Engineer: The target is a leucine-rich repeat-containing N-terminal plant-type domain-containing protein from Pentapetalae: MWNNISGEIPVEIGNITSLELIFLSGNELTGAVPEQLGFLPNLRIMQIDDNKLSGPIPLSFANLNKTKHFHMNNNSLSGQIPAELSKLPNLIHLLLDNNNFSGILPPELSKTPNLTILYAFLFCPMCIVT

The starting nanobody, numbered sequentially along its chain, is: DVQLVESGGGLVQAGGSLGLSCAASGTLSSINTYGWYRQAPGKQREMVATSFPEGKTRYADSAKGRFTISRDNAKNTVYLQMNSLKPEDTAVYYCNYEDDGRSDRVLKYWGQGTQVTVSS

The predicted pose of the binder on its target:
């Protein structure tokens, strides 16, 4: 796992198609989250929380059909949370709190089939348990 | 297949403390998530505390500062230490285990629950 890492996440990480786990929590990463992370066909866990990342959640993240954990809390992410994340079949944990998102929490997220833990702002408005 | 056995529930006076444990057995993964959930009569099941891969934790607002989740990976056991208990904490507490090591499906397992009753 990468620790004490600074700079931007390289776009070339999207070429590592066998990559299943990204653990970059608690580093000094800056810049935008690259859309190329959404091209990783086997990614199960994306934990990039507690950094200085900025910009929007890329719409390409709606392609991450195997991903169970999106931990992106405690960054400077902005824009609107994409409603398309509600289509992800394996998404269980979506942690987006402590960022600079605008707009409303997309109501489509209530229809996310396996979502159990959702933090978008300063609270967990619903834990969906089926 | 995974089995979860909770223990440590009981009756305690308000202001008291109680420690829950949950032992997991069966086909376990090194990449996993443990959680504690609770359900009071007439309410939806709610998350109390979660222990994610790599040791990150999360707590419901109602539990922050009073409850501590911890785990012993060698024993495949997760714990919930509950301090400063209130009557509102009265519920059945459920252990949850998620196998995060498999890429093609969601695998979640639940214990049968342990009753915690906090009297005034």
């Amino acid at each position: 796992m990468w620790n004490n890492i600074s700079g931007e996440i390289p776009v070339e990480i999207g070429n590592i198609t066998s990559l299943e786990l990204i653990f970059l929590s608690g580093n000094e990463l800056t810049g935008a989250v690259p859309e190329q992370l959404g091209f990783l066909p086997n990614l199960r866990i994306m934990q990039i929380d507690d950094n200085k990342l900025s910009g929007p959640i890329p719409l390409s993240f709606a392609n991450l059909n195997k991903t169970k954990h999106f931990h992106m809390n405690n960054n400077s992410l902005s824009g609107q949370i994409p409603a398309e994340l509600s289509k992800l079949p394996n998404l269980i944990h979506l942690l987006l709190d402590n960022n600079n998102f605008s707009g409303i929490l997309p109501p489509e997220l209530s229809k996310t089939p396996n979502l159990t833990i959702l933090y978008a702002f300063l609270f967990c408005p619903m834990c969906i348990v089926t | 297949d995974v089995q979860l056995v909770e223990s440590g529930g009981g009756l305690v006076q308000a202001g008291g403390s109680l420690g829950l444990s949950c032992a997991a057995s069966g086909t376990l993964s090194s990449i996993n998530t443990y959680g504690w959930y609770r359900q009071a009569p007439g309410k939806q099941r709610e998350m109390v505390a979660t222990s994610f891969p790599e040791g990150k934790t999360r707590y419901a607002d109602s539990a922050k500062g009073r409850f501590t989740i911890s785990r012993d990976n060698a024993k495949n056991t997760v714990y919930l230490q509950m301090n400063s208990l209130k009557p509102e904490d009265t519920a059945v507490y459920y252990c949850n285990y998620e196998d995060d090591g498999r890429s093609d499906r969601v695998l979640k397992y639940w214990g049968q629950g342990t009753q915690v009753t906090v009297s005034s």

Where does it sit?

Analyst: Across the target's strands and neighboring loops. CDR2 covers target Phe23, His71, Leu95 and Ile117, while CDR3 runs along target Arg44, Lys68 and Asn90. Every structure and effect here is computed, with no measurements behind it. Each variant is compared with its parent, the best design so far.

Engineer: What about arginine in place of CDR2's Glu54, with threonines for CDR3's Asp104 and Val106?

Analyst: Predicted binding is much weaker. In the parent, Glu54 rests on target Phe23, and Val106 on target Asn90, Ile92 and Asn114. The variant has no reliable pose, leaving the cause open.

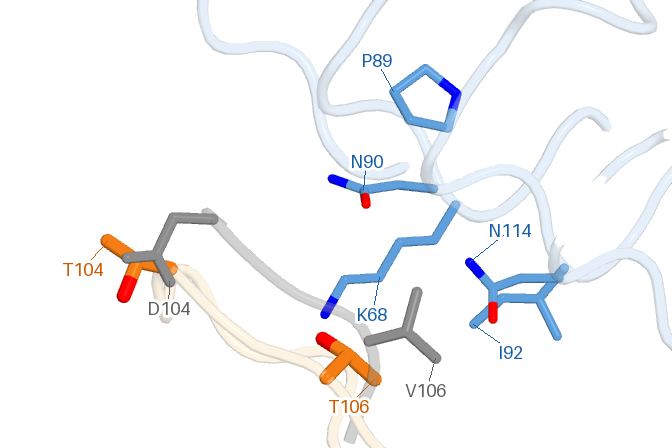
Threonines for Asp104 and Val106, overlaid on the parent's pose near target Lys68 and Ile92, with old side chains gray, new ones orange and target residues blue. The close-ups each come from a single predicted structure, whose polar contacts are dashed; some don't hold up in repeat predictions, and the text doesn't count them.

Engineer: Valine in place of Thr50 and leucine for Phe52 in CDR2, with histidine for CDR3's Lys108?

Analyst: That is a poorer predicted binder. Val50 still meets target Ile117, but Leu52, smaller than phenylalanine, loses target Leu95 and Ile117. His108 lacks lysine's hydrogen bond to target Thr116.

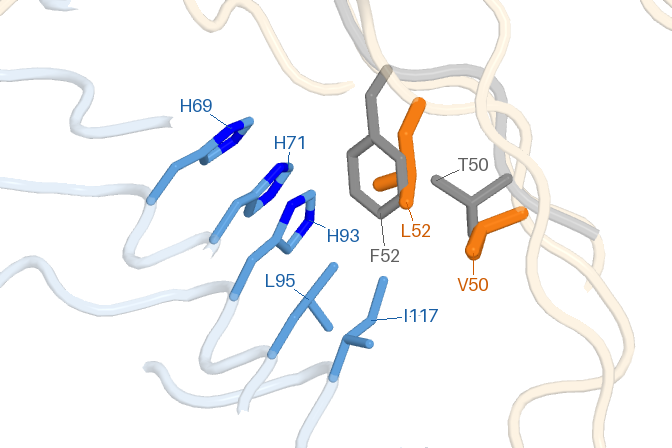
Valine for Thr50 and leucine for Phe52, near target His71, Leu95 and Ile117.

Engineer: Glycine in place of Thr50, and tryptophan for CDR2's Pro53?

Analyst: The pair is predicted to be harmful. Glycine has no side chain to reach target Ile117, and the bulky tryptophan trades proline's contacts with target Phe23 and His69 for Leu21 and Ile45.

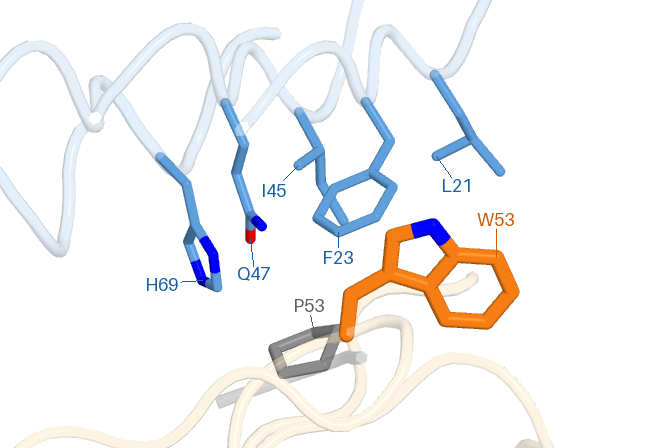
Tryptophan for Pro53, near target Leu21, Phe23 and Ile45.

Engineer: Glutamine in place of Glu54, and serine for Tyr59, also in CDR2?

Analyst: Far inferior by the score, with no dependable placement. The parent's Tyr59 bonds to target Tyr119 through its backbone, which serine could also do, so contacts don't explain this.

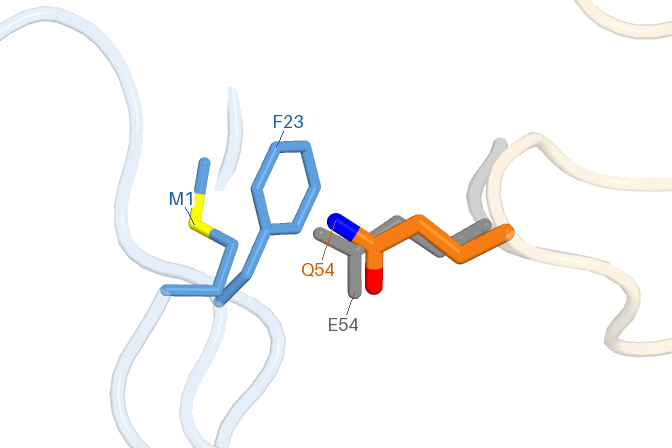
Glutamine for Glu54, overlaid on the parent's pose near target Phe23.

Engineer: Asparagine in place of Phe52, lysine for Val106 and glutamate for Lys108?

Analyst: It is expected to be a much weaker binder. Its position is uncertain, but making two hydrophobic contact residues polar, while reversing a charge, plausibly undermines both loops.

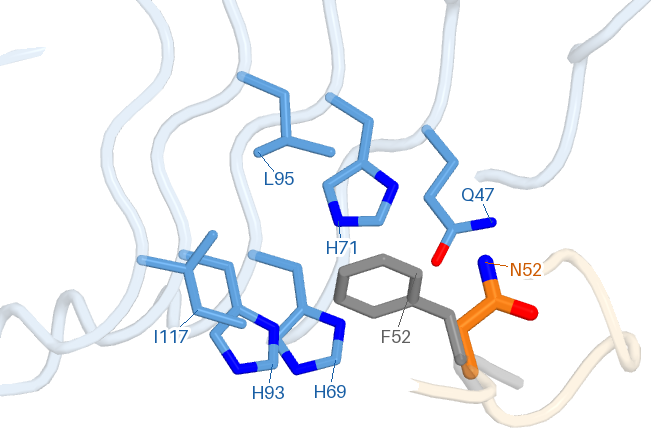
Asparagine for Phe52, overlaid on the parent's pose near target His71, His93 and Leu95.

Engineer: Within CDR2, serine in place of Thr50, glycine for Glu54 and leucine for Arg58?

Analyst: This is a better predicted binder and becomes the parent. Leu58 gives up arginine's salt bridge to target Asp97, keeps Tyr119 and adds Leu95, a good hydrophobic match. Ser50 and Gly54 only graze the target, but Pro53 gains target Ile45 and a backbone hydrogen bond to Gln47. Smaller neighbors may let the loop settle, though no edit is isolated.

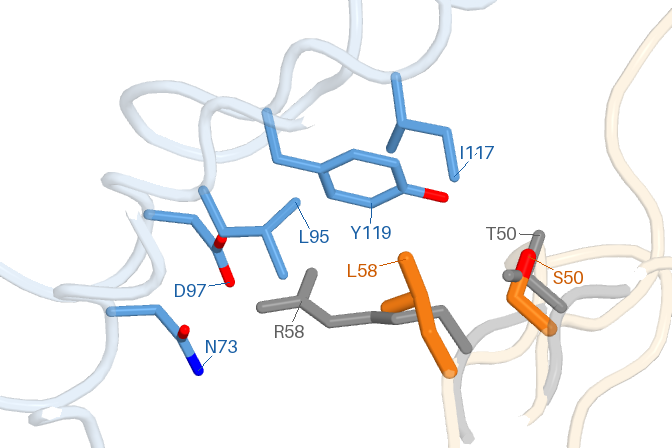
Leucine for Arg58 and serine for Thr50, near target Leu95, Asp97 and Tyr119.

Engineer: Tryptophan in place of Phe52, leucine for Pro53 and aspartate for CDR3's Ser103?

Analyst: Predicted binding is far weaker. Trp52 hydrogen-bonds to target Gln47 and His71 but loses Ile117. Leu53 keeps only target Phe23, and Asp103 drops serine's contacts with target Arg44 and Asn90. The new bonds apparently cannot compensate.

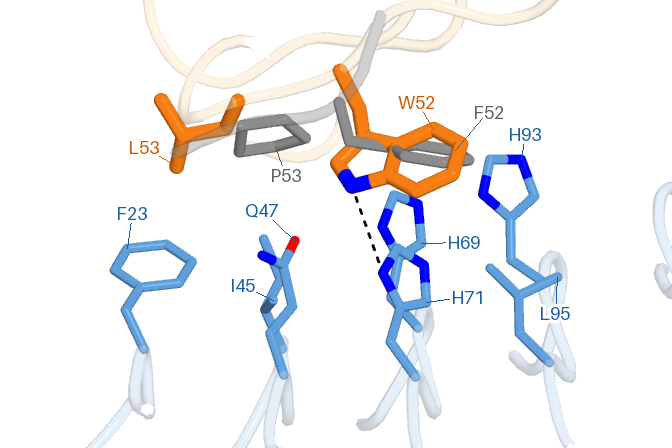
Tryptophan for Phe52 and leucine for Pro53, near target Phe23, Gln47 and His71.

Engineer: Isoleucine in place of CDR3's Arg105, and serine for Lys108?

Analyst: Inferior by the score. Ile105 preserves the backbone bond to target Lys68, but the short Ser108 loses target Thr116. Framework contacts from binder Tyr37 and Arg45 also lapse.

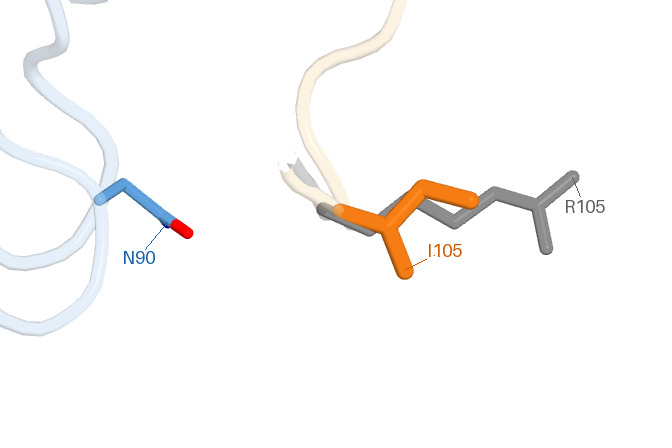
Isoleucine for Arg105, near target Asn90.

Engineer: Leucines in place of both Phe52 and Tyr59?

Analyst: A much poorer predicted binder. Position 59 only brushes target Tyr119 either way, whereas Leu52 retains just target His71. Both variants with this leucine fall behind, suggesting the patch needs a broad, flat ring.

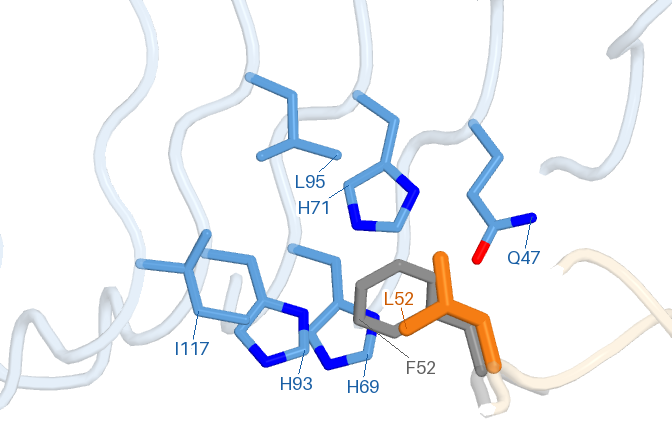
Leucine for Phe52, near target His71, His93, Leu95 and Ile117.

Engineer: Glutamate in place of Ser50, serine for Gly54 and aspartate for CDR3's Glu98?

Analyst: These are predicted to be very harmful, and no trustworthy pose emerges. Aspartate may be too short for Glu98's hydrogen bond to target His93, and Glu50 would put charge beside hydrophobic target Ile117.

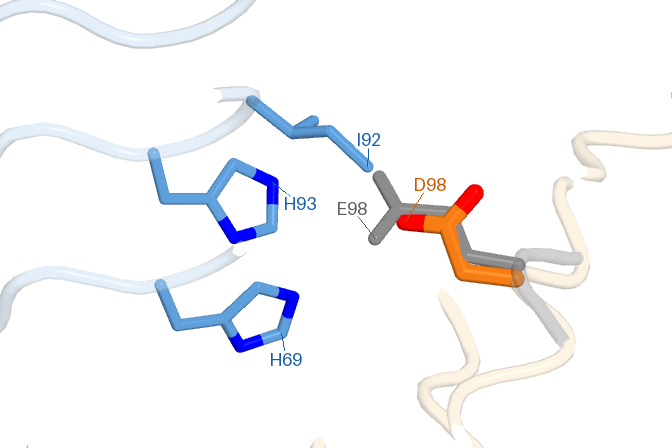
Aspartate for Glu98, near target Ile92 and His93.

Engineer: Leucine in place of Pro53, with glutamate for Asp100 and tyrosine for Arg102 in CDR3?

Analyst: Far inferior by the score. The CDR3 replacements keep their backbone bonds to target Arg44 and Lys68. Leu53 again loses target Ile45, Gln47 and His69, so proline's compact, rigid ring may be what fits here.

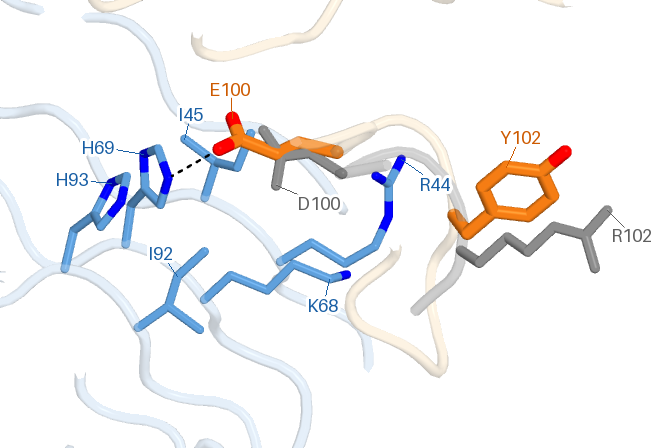
Glutamate for Asp100 and tyrosine for Arg102, near target Arg44, Lys68 and His69.

Engineer: Threonines in place of Ser50 and Val106, with arginine for Lys108?

Analyst: It is expected to be a weaker binder. Thr50 regains target Ile117, and Thr106 bonds to target Lys68 but leaves Asn90 and Asn114. Arg108, though still positive, loses the bond to target Thr116.

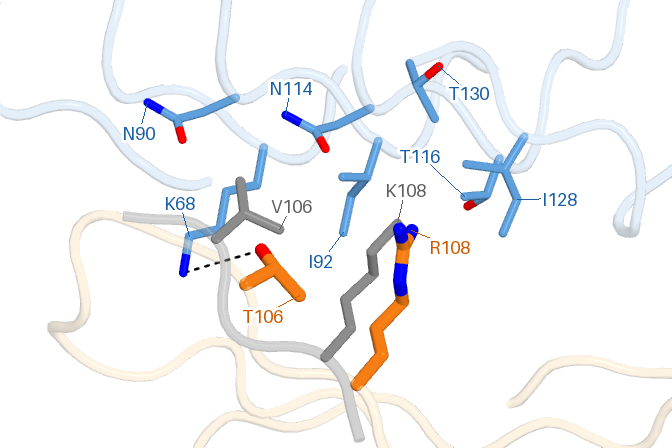
Threonine for Val106 and arginine for Lys108, near target Lys68, Asn114 and Thr116.

Engineer: Proline in place of Arg105, and threonine for Val106?

Analyst: Predicted binding is stronger, so both edits carry forward. Pro105 gives up the backbone bond to target Lys68 and nestles against Asn90 and Asn114, while Thr106 only skims Asn114. Target Lys68 gains a salt bridge from binder Asp100 and a backbone bond from Asp104, although binder Tyr37 and Arg45 lose contacts. Proline may stiffen CDR3 into a suitable shape, but it never appears without Thr106.

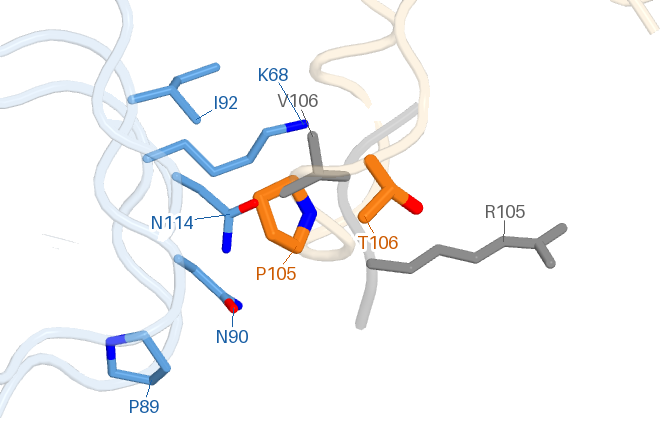
Proline for Arg105 and threonine for Val106, with the old binder overlaid on the new pose near target Lys68, Asn90 and Asn114.

Engineer: Phenylalanine in place of Tyr59, and serine for Asp100?

Analyst: The pair is predicted to be harmful. Position 59 remains peripheral. Ser100 keeps the hydrogen bonds to target Arg44 and His69 but, being neutral, loses the Lys68 salt bridge, the likelier cost.

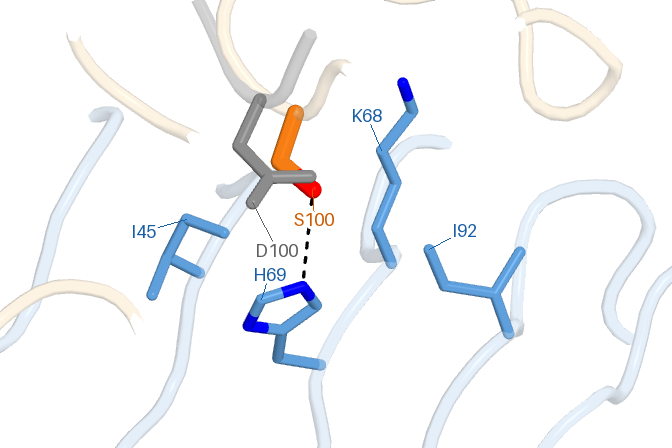
Serine for Asp100, near target Lys68 and His69.

Engineer: Threonine in place of CDR2's Lys56, and isoleucine for CDR3's Gly101?

Analyst: A poorer predicted binder. Threonine cannot replace lysine's salt bridge to target Asp50. Ile101 gains a backbone bond to target Arg44, but binder Asp100 loses its own, along with its Lys68 bridge.

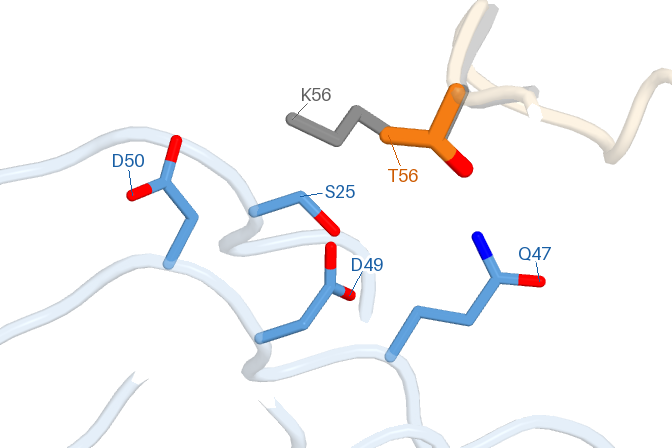
Threonine for Lys56, near target Ser25, Asp49 and Asp50.

Engineer: Glycine in place of Glu98, and arginine for Gly101?

Analyst: Predicted binding is much weaker, and the pose is unresolved. Glycine removes the side chain that bonds to target His93, and Arg101 might repel target Arg44.

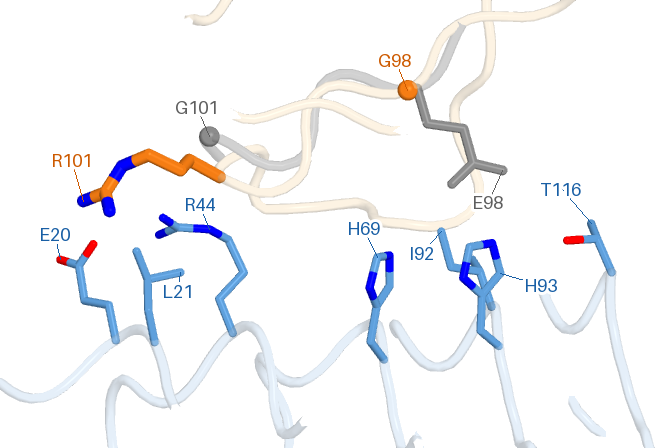
Glycine for Glu98 and arginine for Gly101, overlaid on the parent's pose near target Arg44 and His93.

Engineer: Histidine in place of Glu98, and glutamine for Gly101?

Analyst: Far inferior by the score. His98 leans on target Ile92 without bonding to His93, while Gln101 adds a backbone bond to target Arg44. Every variant replacing Glu98 fares badly, hinting that its length and charge matter.

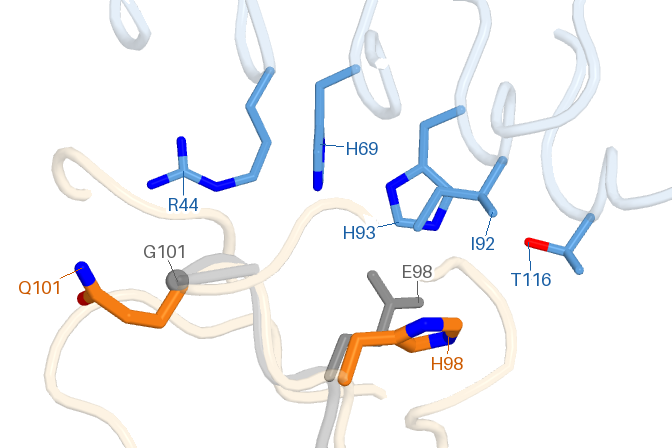
Histidine for Glu98 and glutamine for Gly101, near target Arg44, Ile92 and His93.

Engineer: Phenylalanine in place of Pro53, with leucine for Asp99 and methionine for Pro105 in CDR3?

Analyst: It is expected to be a far weaker binder, with no settled pose. Removing both prolines may loosen the loops, including Asp99's backbone bond to target Lys68.

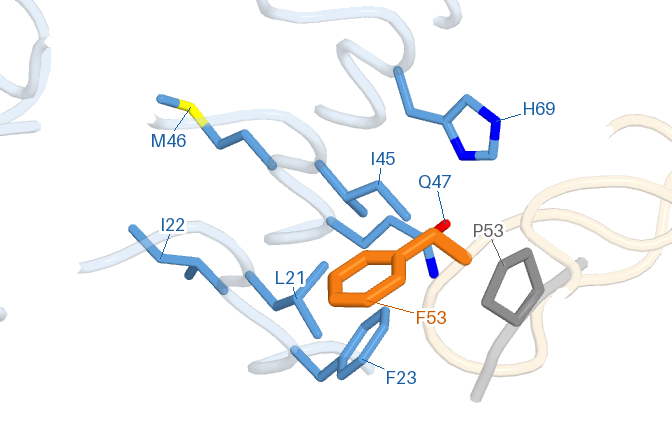
Phenylalanine for Pro53, overlaid on the parent's pose near target Phe23, Gln47 and His69.

Engineer: Which design comes out best overall?

Analyst: The one carrying Ser50, Gly54, Leu58, Pro105 and Thr106. It is far superior to the start by the score, with a confidently modelled interface: DVQLVESGGGLVQAGGSLGLSCAASGTLSSINTYGWYRQAPGKQREMVASSFPGGKTLYADSAKGRFTISRDNAKNTVYLQMNSLKPEDTAVYYCNYEDDGRSDPTLKYWGQGTQVTVSS

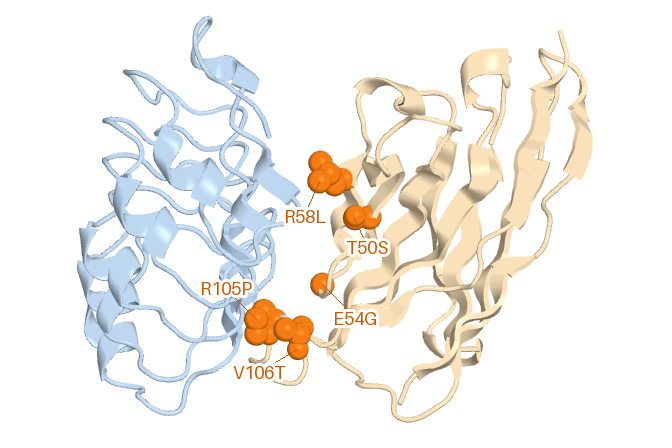
The final complex, with the target pale blue, the binder pale orange and side chains differing from the start as orange spheres.

Engineer: What does this target want from a binder?

Analyst: In CDR2, the predictions favor Phe52's ring over target His71, His93, Leu95 and Ile117, compact Pro53 against target Phe23, positive Lys56 beside target Asp50, and hydrophobic Leu58 on target Leu95 and Tyr119, with small residues at 50 and 54.

In CDR3, they favor Glu98 reaching target His93, acidic Asp100 paired with target Lys68, and Pro105 against target Asn90 and Asn114, in a loop whose backbone bonds repeatedly to Lys68.

They argue against resizing Phe52, adding bulk at 53 or 101, neutralizing 56 or 100, and replacing Glu98 or Lys108. Because the edits come in groups, each single-position preference remains an inference.